A phenylalanine near the N terminus, among the aliphatic side chains of several strands, marked the site on the target, large ribosomal subunit protein bL21 from the Bacteroidota/Chlorobiota group. Every structure described here, like every gain, loss or lack of change, was computed rather than measured.

Target sequence: MFAIVKIAGQQFKVEEGQELFVHQLEANEGDSLAFEDVLLVDNGGNVSVGTPVLNAKVNATVLGHQKGDKVLVFRKKRRKGYRKKNGHRQHFTKIKIDSIAV

Starting 77-residue minibinder: GREEEARRVLRIGERIIERIPERYRPYFREAVEYARERGLSRRGFLIYAGWTAEEAAEDYEDYERIARIIEEVAEEE

This is the structural model for those sequences.
């Protein structure tokens, strides 16, 4: 089972138990968050598509915050576009997907 | 009908693949195959293609280029 959810302006394909980096969220380590911009859910081959979003939630826990250079290396998106911002580094939040509530 | 929707999705996928850099084409071929297997609507495919662009792109400039191509093809179809 996976969902496509919009978090901080980007789309992510997520599964329960997955850890991922998103653009910085205003939250503290250990906080629980719910993301409601769920665009698509595939449950064992049964696909639901939002119009514009599904009545679903992705629950996550904040694991911490990191600067962009480390995230870019880990996510293979380490091209000039991410590294050439005038000395300002992007900040990211690491989250763990706890559940996809449909 | 439904058969027409499926053909429309395939045309959208093919047109995207033709316009994007070759290194990204395998990702979009996989997206098209997923869409065929699941019977995605046009909207469902465009959502999945948007995520595919996010996953495949090596930098922000390539992401923006692919995203623009997806939008352009969607308007043509």
């Amino acid at each position: 089972m996976f969902a496509i959810v919009k978090i901080a302006g980007q789309q992510f394909k997520v599964e329960e138990g997955q850890e991922l980096f998103v653009h910085q969220l205003e939250a503290n380590e250990g906080d629980s968050l719910a993301f409601e911009d769920v665009l698509l859910v595939d449950n064992g081959g049964n696909v639901s598509v939002g119009t514009p979003v599904l009545n679903a939630k992705v629950n996550a826990t904040v694991l911490g915050h990191q600067k962009g250079d480390k995230v870019l290396v880990f996510r293979k998106k380490r091209r000039k576009g991410y590294r050439k911002k005038n000395g300002h580094r992007q900040h990211f939040t690491k989250i763990k997907i706890d559940s996809i509530a449909v | 009908g439904r058969e027409e929707e499926a053909r429309r999705v395939l045309r959208i996928g093919e047109r995207i693949i033709e316009r994007i850099p070759e290194r990204y084409r395998p990702y979009f071929r996989e997206a098209v195959e997923y869409a065929r297997e699941r019977g995605l609507s046009r909207r469902g495919f465009l959502i999945y293609a948007g995520w595919t662009a996010e996953e495949a792109a090596e930098d922000y400039e390539d992401y923006e280029r692919i995203a623009r191509i997806i939008e352009e093809v969607a308007e043509e179809e």

In helix 3 of the binder, Ile47 lay against target Ile4, Leu39 and Leu40, Tyr48 against target Phe2 and Ile4, and Trp51 against target Ile4, Phe12 and Lys13. Binder Tyr34 and Arg38, in helix 2, engaged target Asp42, while binder Arg43 hydrogen-bonded to the backbone of target Gly50 and Pro52. This design was the first baseline, the running best on which edits were made and judged.

W51D caused a large decrease in predicted affinity. The tryptophan had covered target Ile4, Phe12 and Lys13, whereas the aspartate design could not be placed reliably. Burying a carboxylate beside the isoleucine and phenylalanine was probably costly.

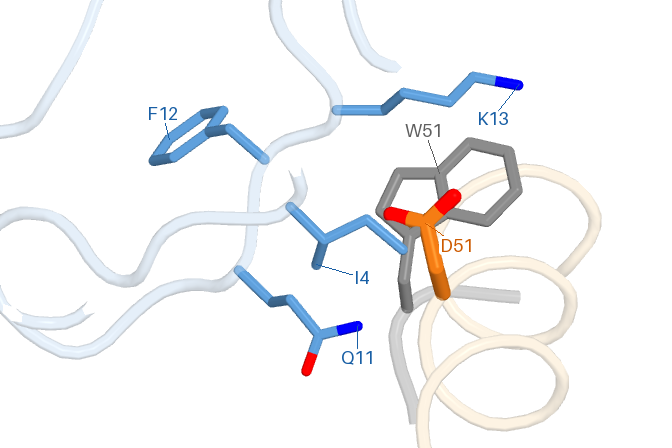
W51D near target Ile4, Gln11, Phe12 and Lys13, with the old side chain gray, the new one orange and target residues blue. These views use one predicted model apiece and draw its polar contacts as dashes; the description keeps to bonds found in a majority of the models.

R38V+I47K was far inferior by the score, and no dependable binding mode emerged. Binder Arg38 had formed a salt bridge with target Asp42, and binder Ile47 had occupied the aliphatic patch. Either losing the ion pair or pushing a charge into that patch could have been responsible.

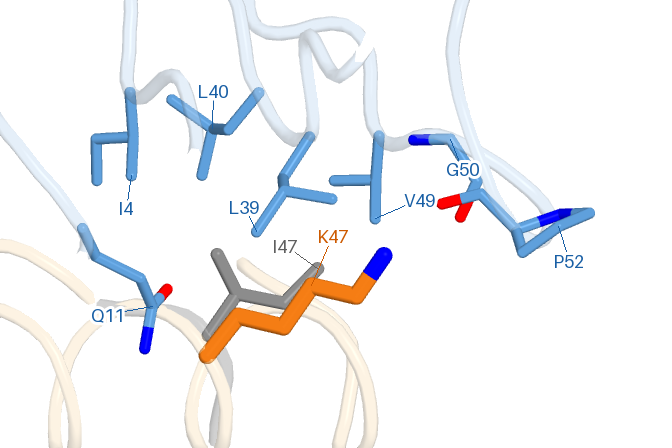
I47K, overlaid on the earlier pose, with target Ile4, Leu39 and Leu40.

With R38Y+E54Q, predicted affinity decreased sharply. The binder's position became uncertain, so the new contacts could not be read. Tyrosine lacked the arginine's charge for target Asp42, and glutamine neutralized a helix 3 side chain that had touched target Gln10, but the two effects were not separated.

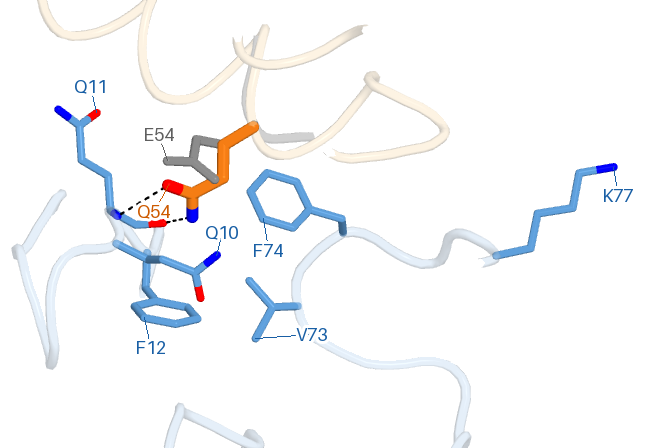
E54Q with target Gln10, Gln11 and Phe12.

E55D left predicted affinity essentially unchanged. This helix 3 glutamate had only grazed target Lys77, and the shorter aspartate made no persistent contact, so there was apparently little to lose.

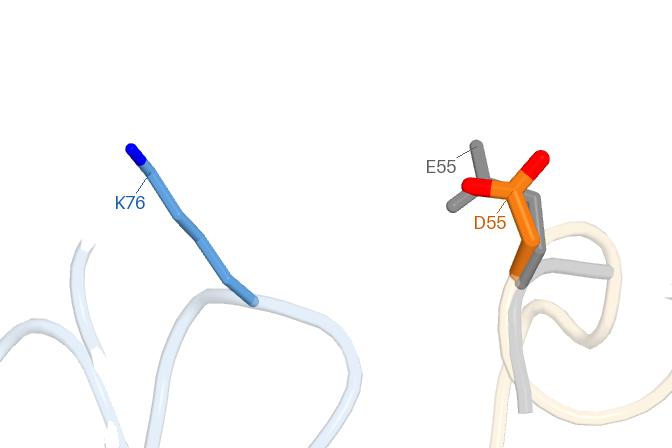
E55D with target Lys76.

G50R+Y60T was superior by the score and became the baseline. In helix 3, binder Arg50 brushed target Gln11 as lightly as the glycine had. In helix 4, threonine gave up the tyrosine's marginal contact with target Tyr82. These contacts did not explain the gain.

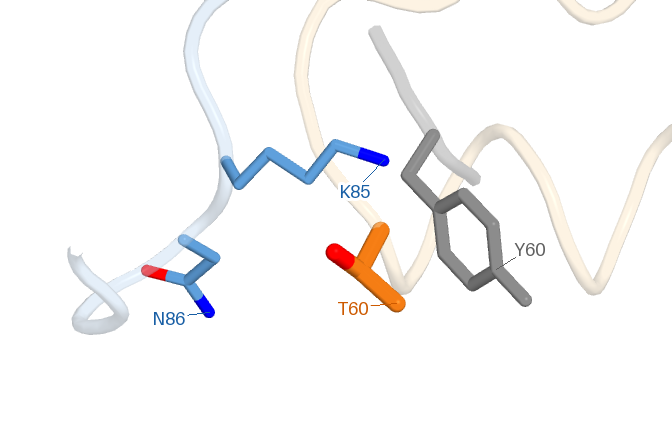
Y60T with target Lys85 and Asn86.

Predicted affinity increased with E54T, which was carried forward. The glutamate had hydrogen-bonded to target Gln10; the threonine instead bonded to the backbone of target Gln11 and rested against target Phe12. The binder also shifted, settling its Arg50 on target Gln11 and its Tyr63 on target Gln10. A short side chain may have let helix 3 sit more snugly along this strand.

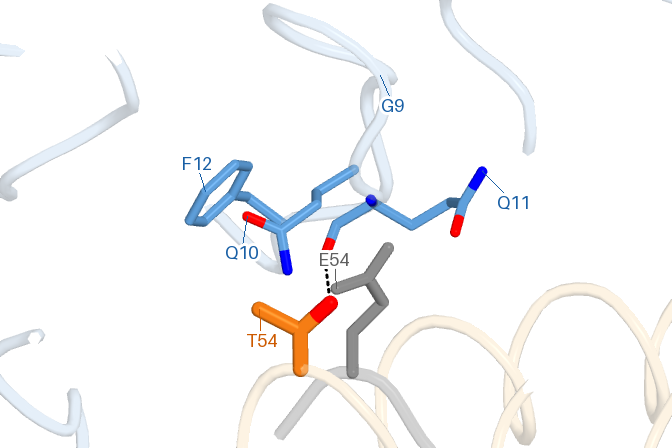
E54T with target Gly9, Gln10, Gln11 and Phe12.

R43S+Y48H proved far inferior by the score and yielded no trustworthy complex. Binder Arg43 had stretched over target Val49 and Thr51, and binder Tyr48 had covered target Phe2 and Ile4. Serine probably lacked the reach, and histidine offered a smaller, more polar ring, though their shares of the loss were unknown.

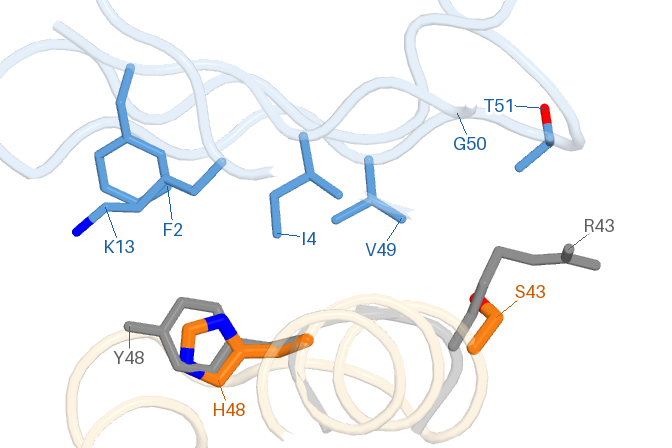
R43S+Y48H with target Phe2, Ile4, Val49 and Thr51.

V73A was level with the baseline by the score and was not kept. Although the pose moved, neither residue at this helix 4 position held a contact with the target.

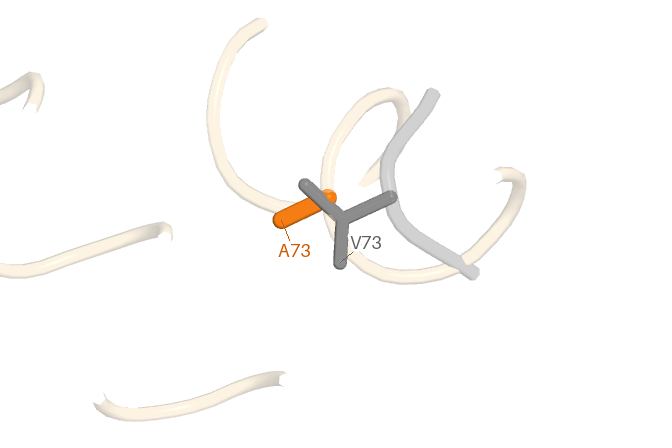
V73A, with no target residue near enough to draw.

A57V brought a large decrease in predicted affinity. Neither side chain at this loop position touched the target consistently, yet the binder shifted and its Tyr63 left target Gln10. The branched valine may have distorted the loop between helices 3 and 4, affecting the interface indirectly.

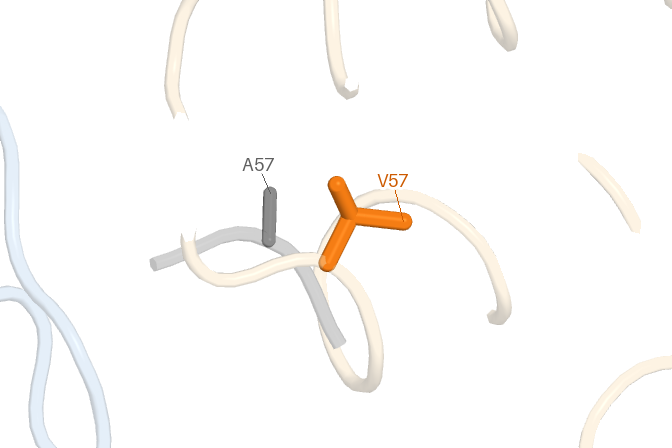
A57V, with no target residue within drawing range.

A35G+W51A increased predicted affinity and became the baseline. Binder position 35, in helix 2, had no lasting target contact before or after. The tryptophan had by then spanned target Ile4, Gln11, Phe12, Lys13 and Phe74, of which alanine retained Ile4 and Gln11. Hydrogen bonds were gained between binder Arg43 and the backbone of target Pro52, and between the backbone of binder Ile47 and target Gln11. Unlike the earlier aspartate, alanine removed bulk without adding charge, which may have let the helix seat better, but neither edit was tested alone.

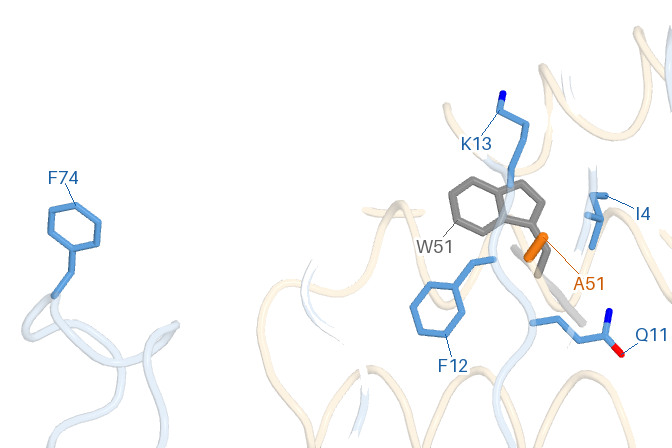
W51A with target Ile4, Gln11, Phe12, Lys13 and Phe74.

By the score, G44R+Y63Q was far inferior. Binder Arg44, in helix 3, pressed on target Val49, which the glycine had only skimmed, and binder Gln63 traded the tyrosine's packing on target Gln10 for a hydrogen bond. Binder Arg43 lost target Val49, and the hydrogen bonds gained in the preceding design disappeared. Crowding by the new arginine was a plausible cause, as was loss of the aromatic ring.

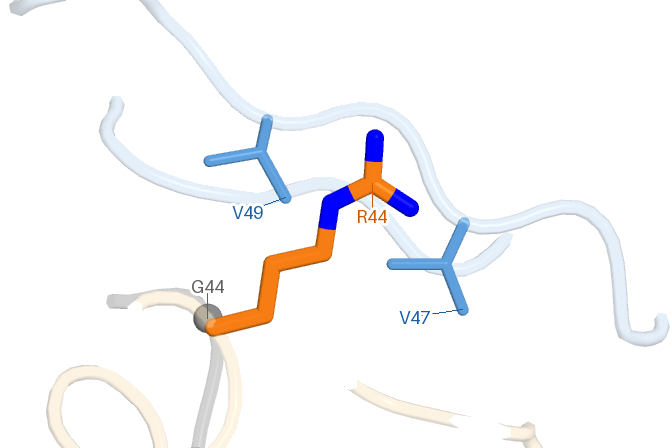
G44R with target Val47 and Val49.

D59S+T60E made no appreciable difference to predicted affinity. In the baseline, binder loop residue Asp59 met target Val71, and binder Thr60 had come to rest on target Gln90. The serine scarcely reached target Asp69, while the glutamate gained a hydrogen bond to target His23, a salt bridge with target Lys70 and packing on target Phe92. The cost of stripping water from these polar groups may have offset their pairing, and the baseline stood.

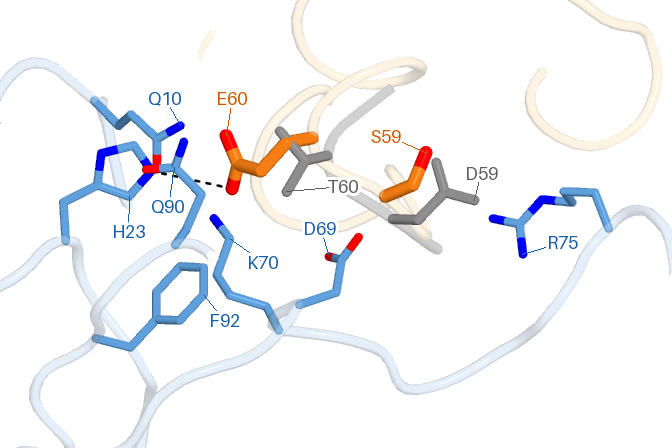
D59S+T60E with target His23, Asp69, Lys70, Gln90 and Phe92.

R50Y was neutral by the score and was not adopted. Tyrosine lay against target Gln11 as arginine had. Binder Thr54 gained hydrogen bonds with target Gln10 and Lys70, but the backbone of binder Ile47 lost its bond to target Gln11, suggesting an even exchange.

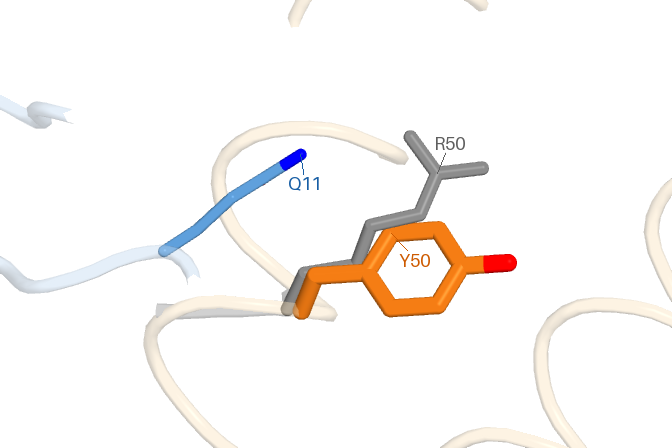
R50Y with target Gln11.

Predicted affinity held steady with E37R+T54R, leaving the baseline in place. Binder position 37, in helix 2, stayed out of regular contact. Binder Arg54 still met target Phe12, but bonded to target Gln10 instead of the Gln11 backbone. A long side chain could evidently be accommodated here, perhaps because it preserved the phenylalanine contact.

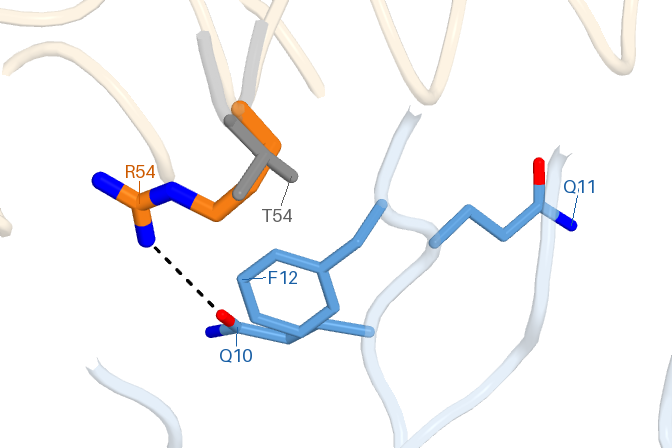
T54R with target Gln10, Gln11 and Phe12.

R43F was comparable to the baseline by the score and was not retained. Phenylalanine kept the contact with target Val49 but gave up target Thr51 and the hydrogen bonds to the backbone of target Gly50 and Pro52. Nonpolar cover of the valine therefore seemed able to stand in for the arginine's wider interactions.

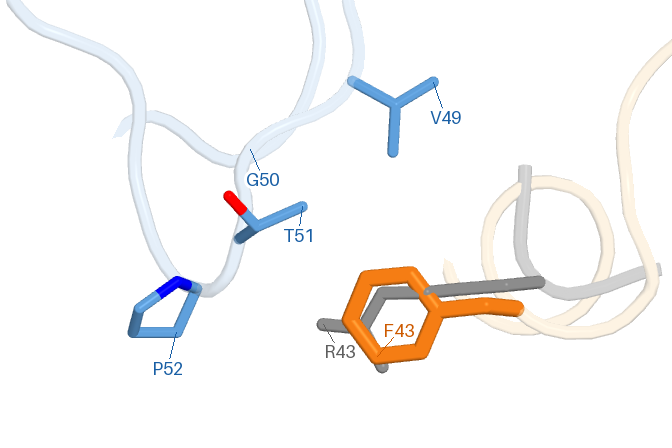
R43F with target Val49, Gly50, Thr51 and Pro52.

A51Q+T60Y decreased predicted affinity greatly. Binder Gln51 extended beyond the alanine's footprint to target Phe12 and Lys13 and hydrogen-bonded to target Gln11, while binder position 60 exchanged target Gln90 for Phe74. The binder moved, separating its Tyr48 from target Ile4, its Arg50 from target Gln11, and its Thr54 from that glutamine's backbone. Either larger side chain may have made its new contacts at the expense of the seating of helix 3.

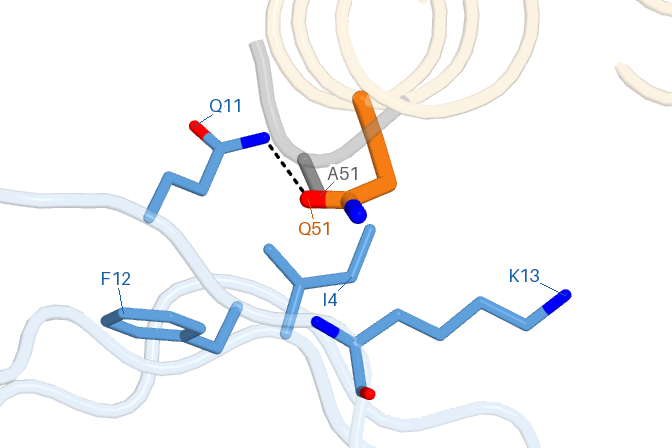
A51Q with target Ile4, Gln11, Phe12 and Lys13.

I20L+R50Y left predicted affinity about where it was, and neither edit was kept. Binder loop position 20 made no stable target contact with either side chain. Tyrosine again lay on target Gln11, and binder Thr54 again gained a hydrogen bond to target Gln10, consistent with R50Y alone.

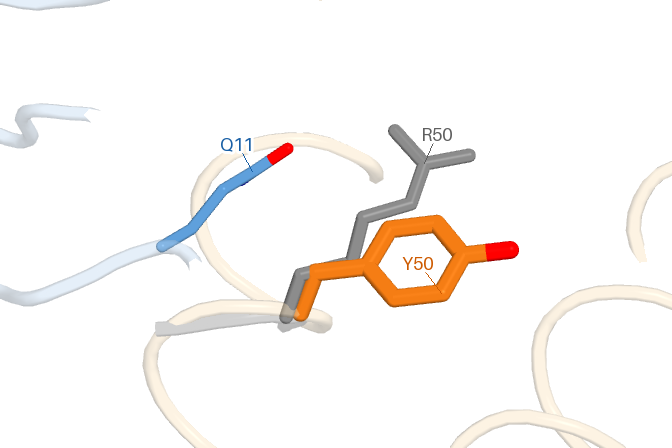
R50Y beside target Gln11.

T54V+D59S roughly matched the baseline by the score and did not replace it. Valine could not form the threonine's hydrogen bond to the backbone of target Gln11, but it packed against target Gln10 and Phe12. Binder Ser59 lost the aspartate's contact with target Val71. Neither lost interaction appeared essential.

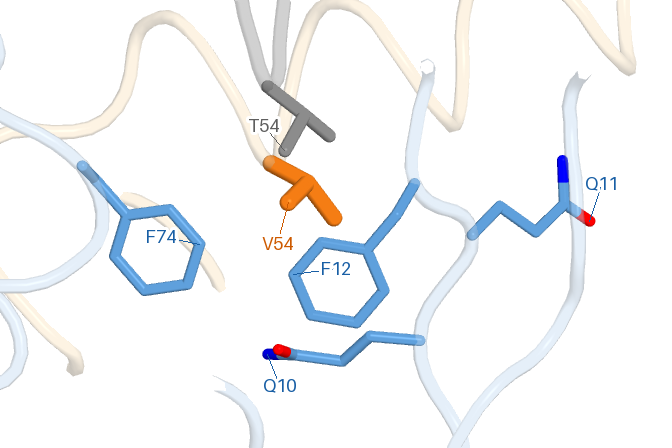
T54V with target Gln10, Gln11, Phe12 and Phe74.

The best design overall carried A35G+G50R+W51A+E54T+Y60T. It was far superior to the start by the score, and its interface was predicted with confidence.

Final sequence: GREEEARRVLRIGERIIERIPERYRPYFREAVEYGRERGLSRRGFLIYARATATEAAEDTEDYERIARIIEEVAEEE

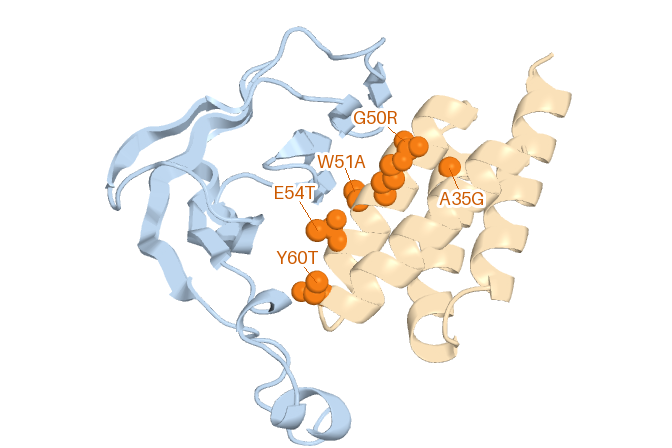
The final complex, with the target pale blue, the binder pale orange and side chains that differ from the start as orange spheres.

The predictions favored a binder that laid helix 3 across the target's strands, with aliphatic Ile47 and aromatic Tyr48 covering target Phe2, Ile4, Leu39 and Leu40, and with binder Tyr34 and Arg38 pairing with target Asp42. Support for these residues came only from contacts and combined edits. Binder position 43 suited a side chain large enough to cover target Val49, and position 50 took arginine or tyrosine against target Gln11. The best design had a small, nonpolar residue at binder position 51 and a tyrosine at 63 on target Gln10. At binder position 54, threonine, valine and arginine all reached target Phe12, and designs carrying them fared alike.

The predictions disfavored aspartate at binder position 51 and valine at loop position 57. They also disfavored paired edits that replaced binder Arg38, put a charge at 47, shrank both 43 and 48, enlarged 44 while removing the ring at 63, or enlarged 51 and 60 together. Extra polar contacts around binder position 60 brought no predicted benefit, and a well-seated helix 3 appeared to matter more.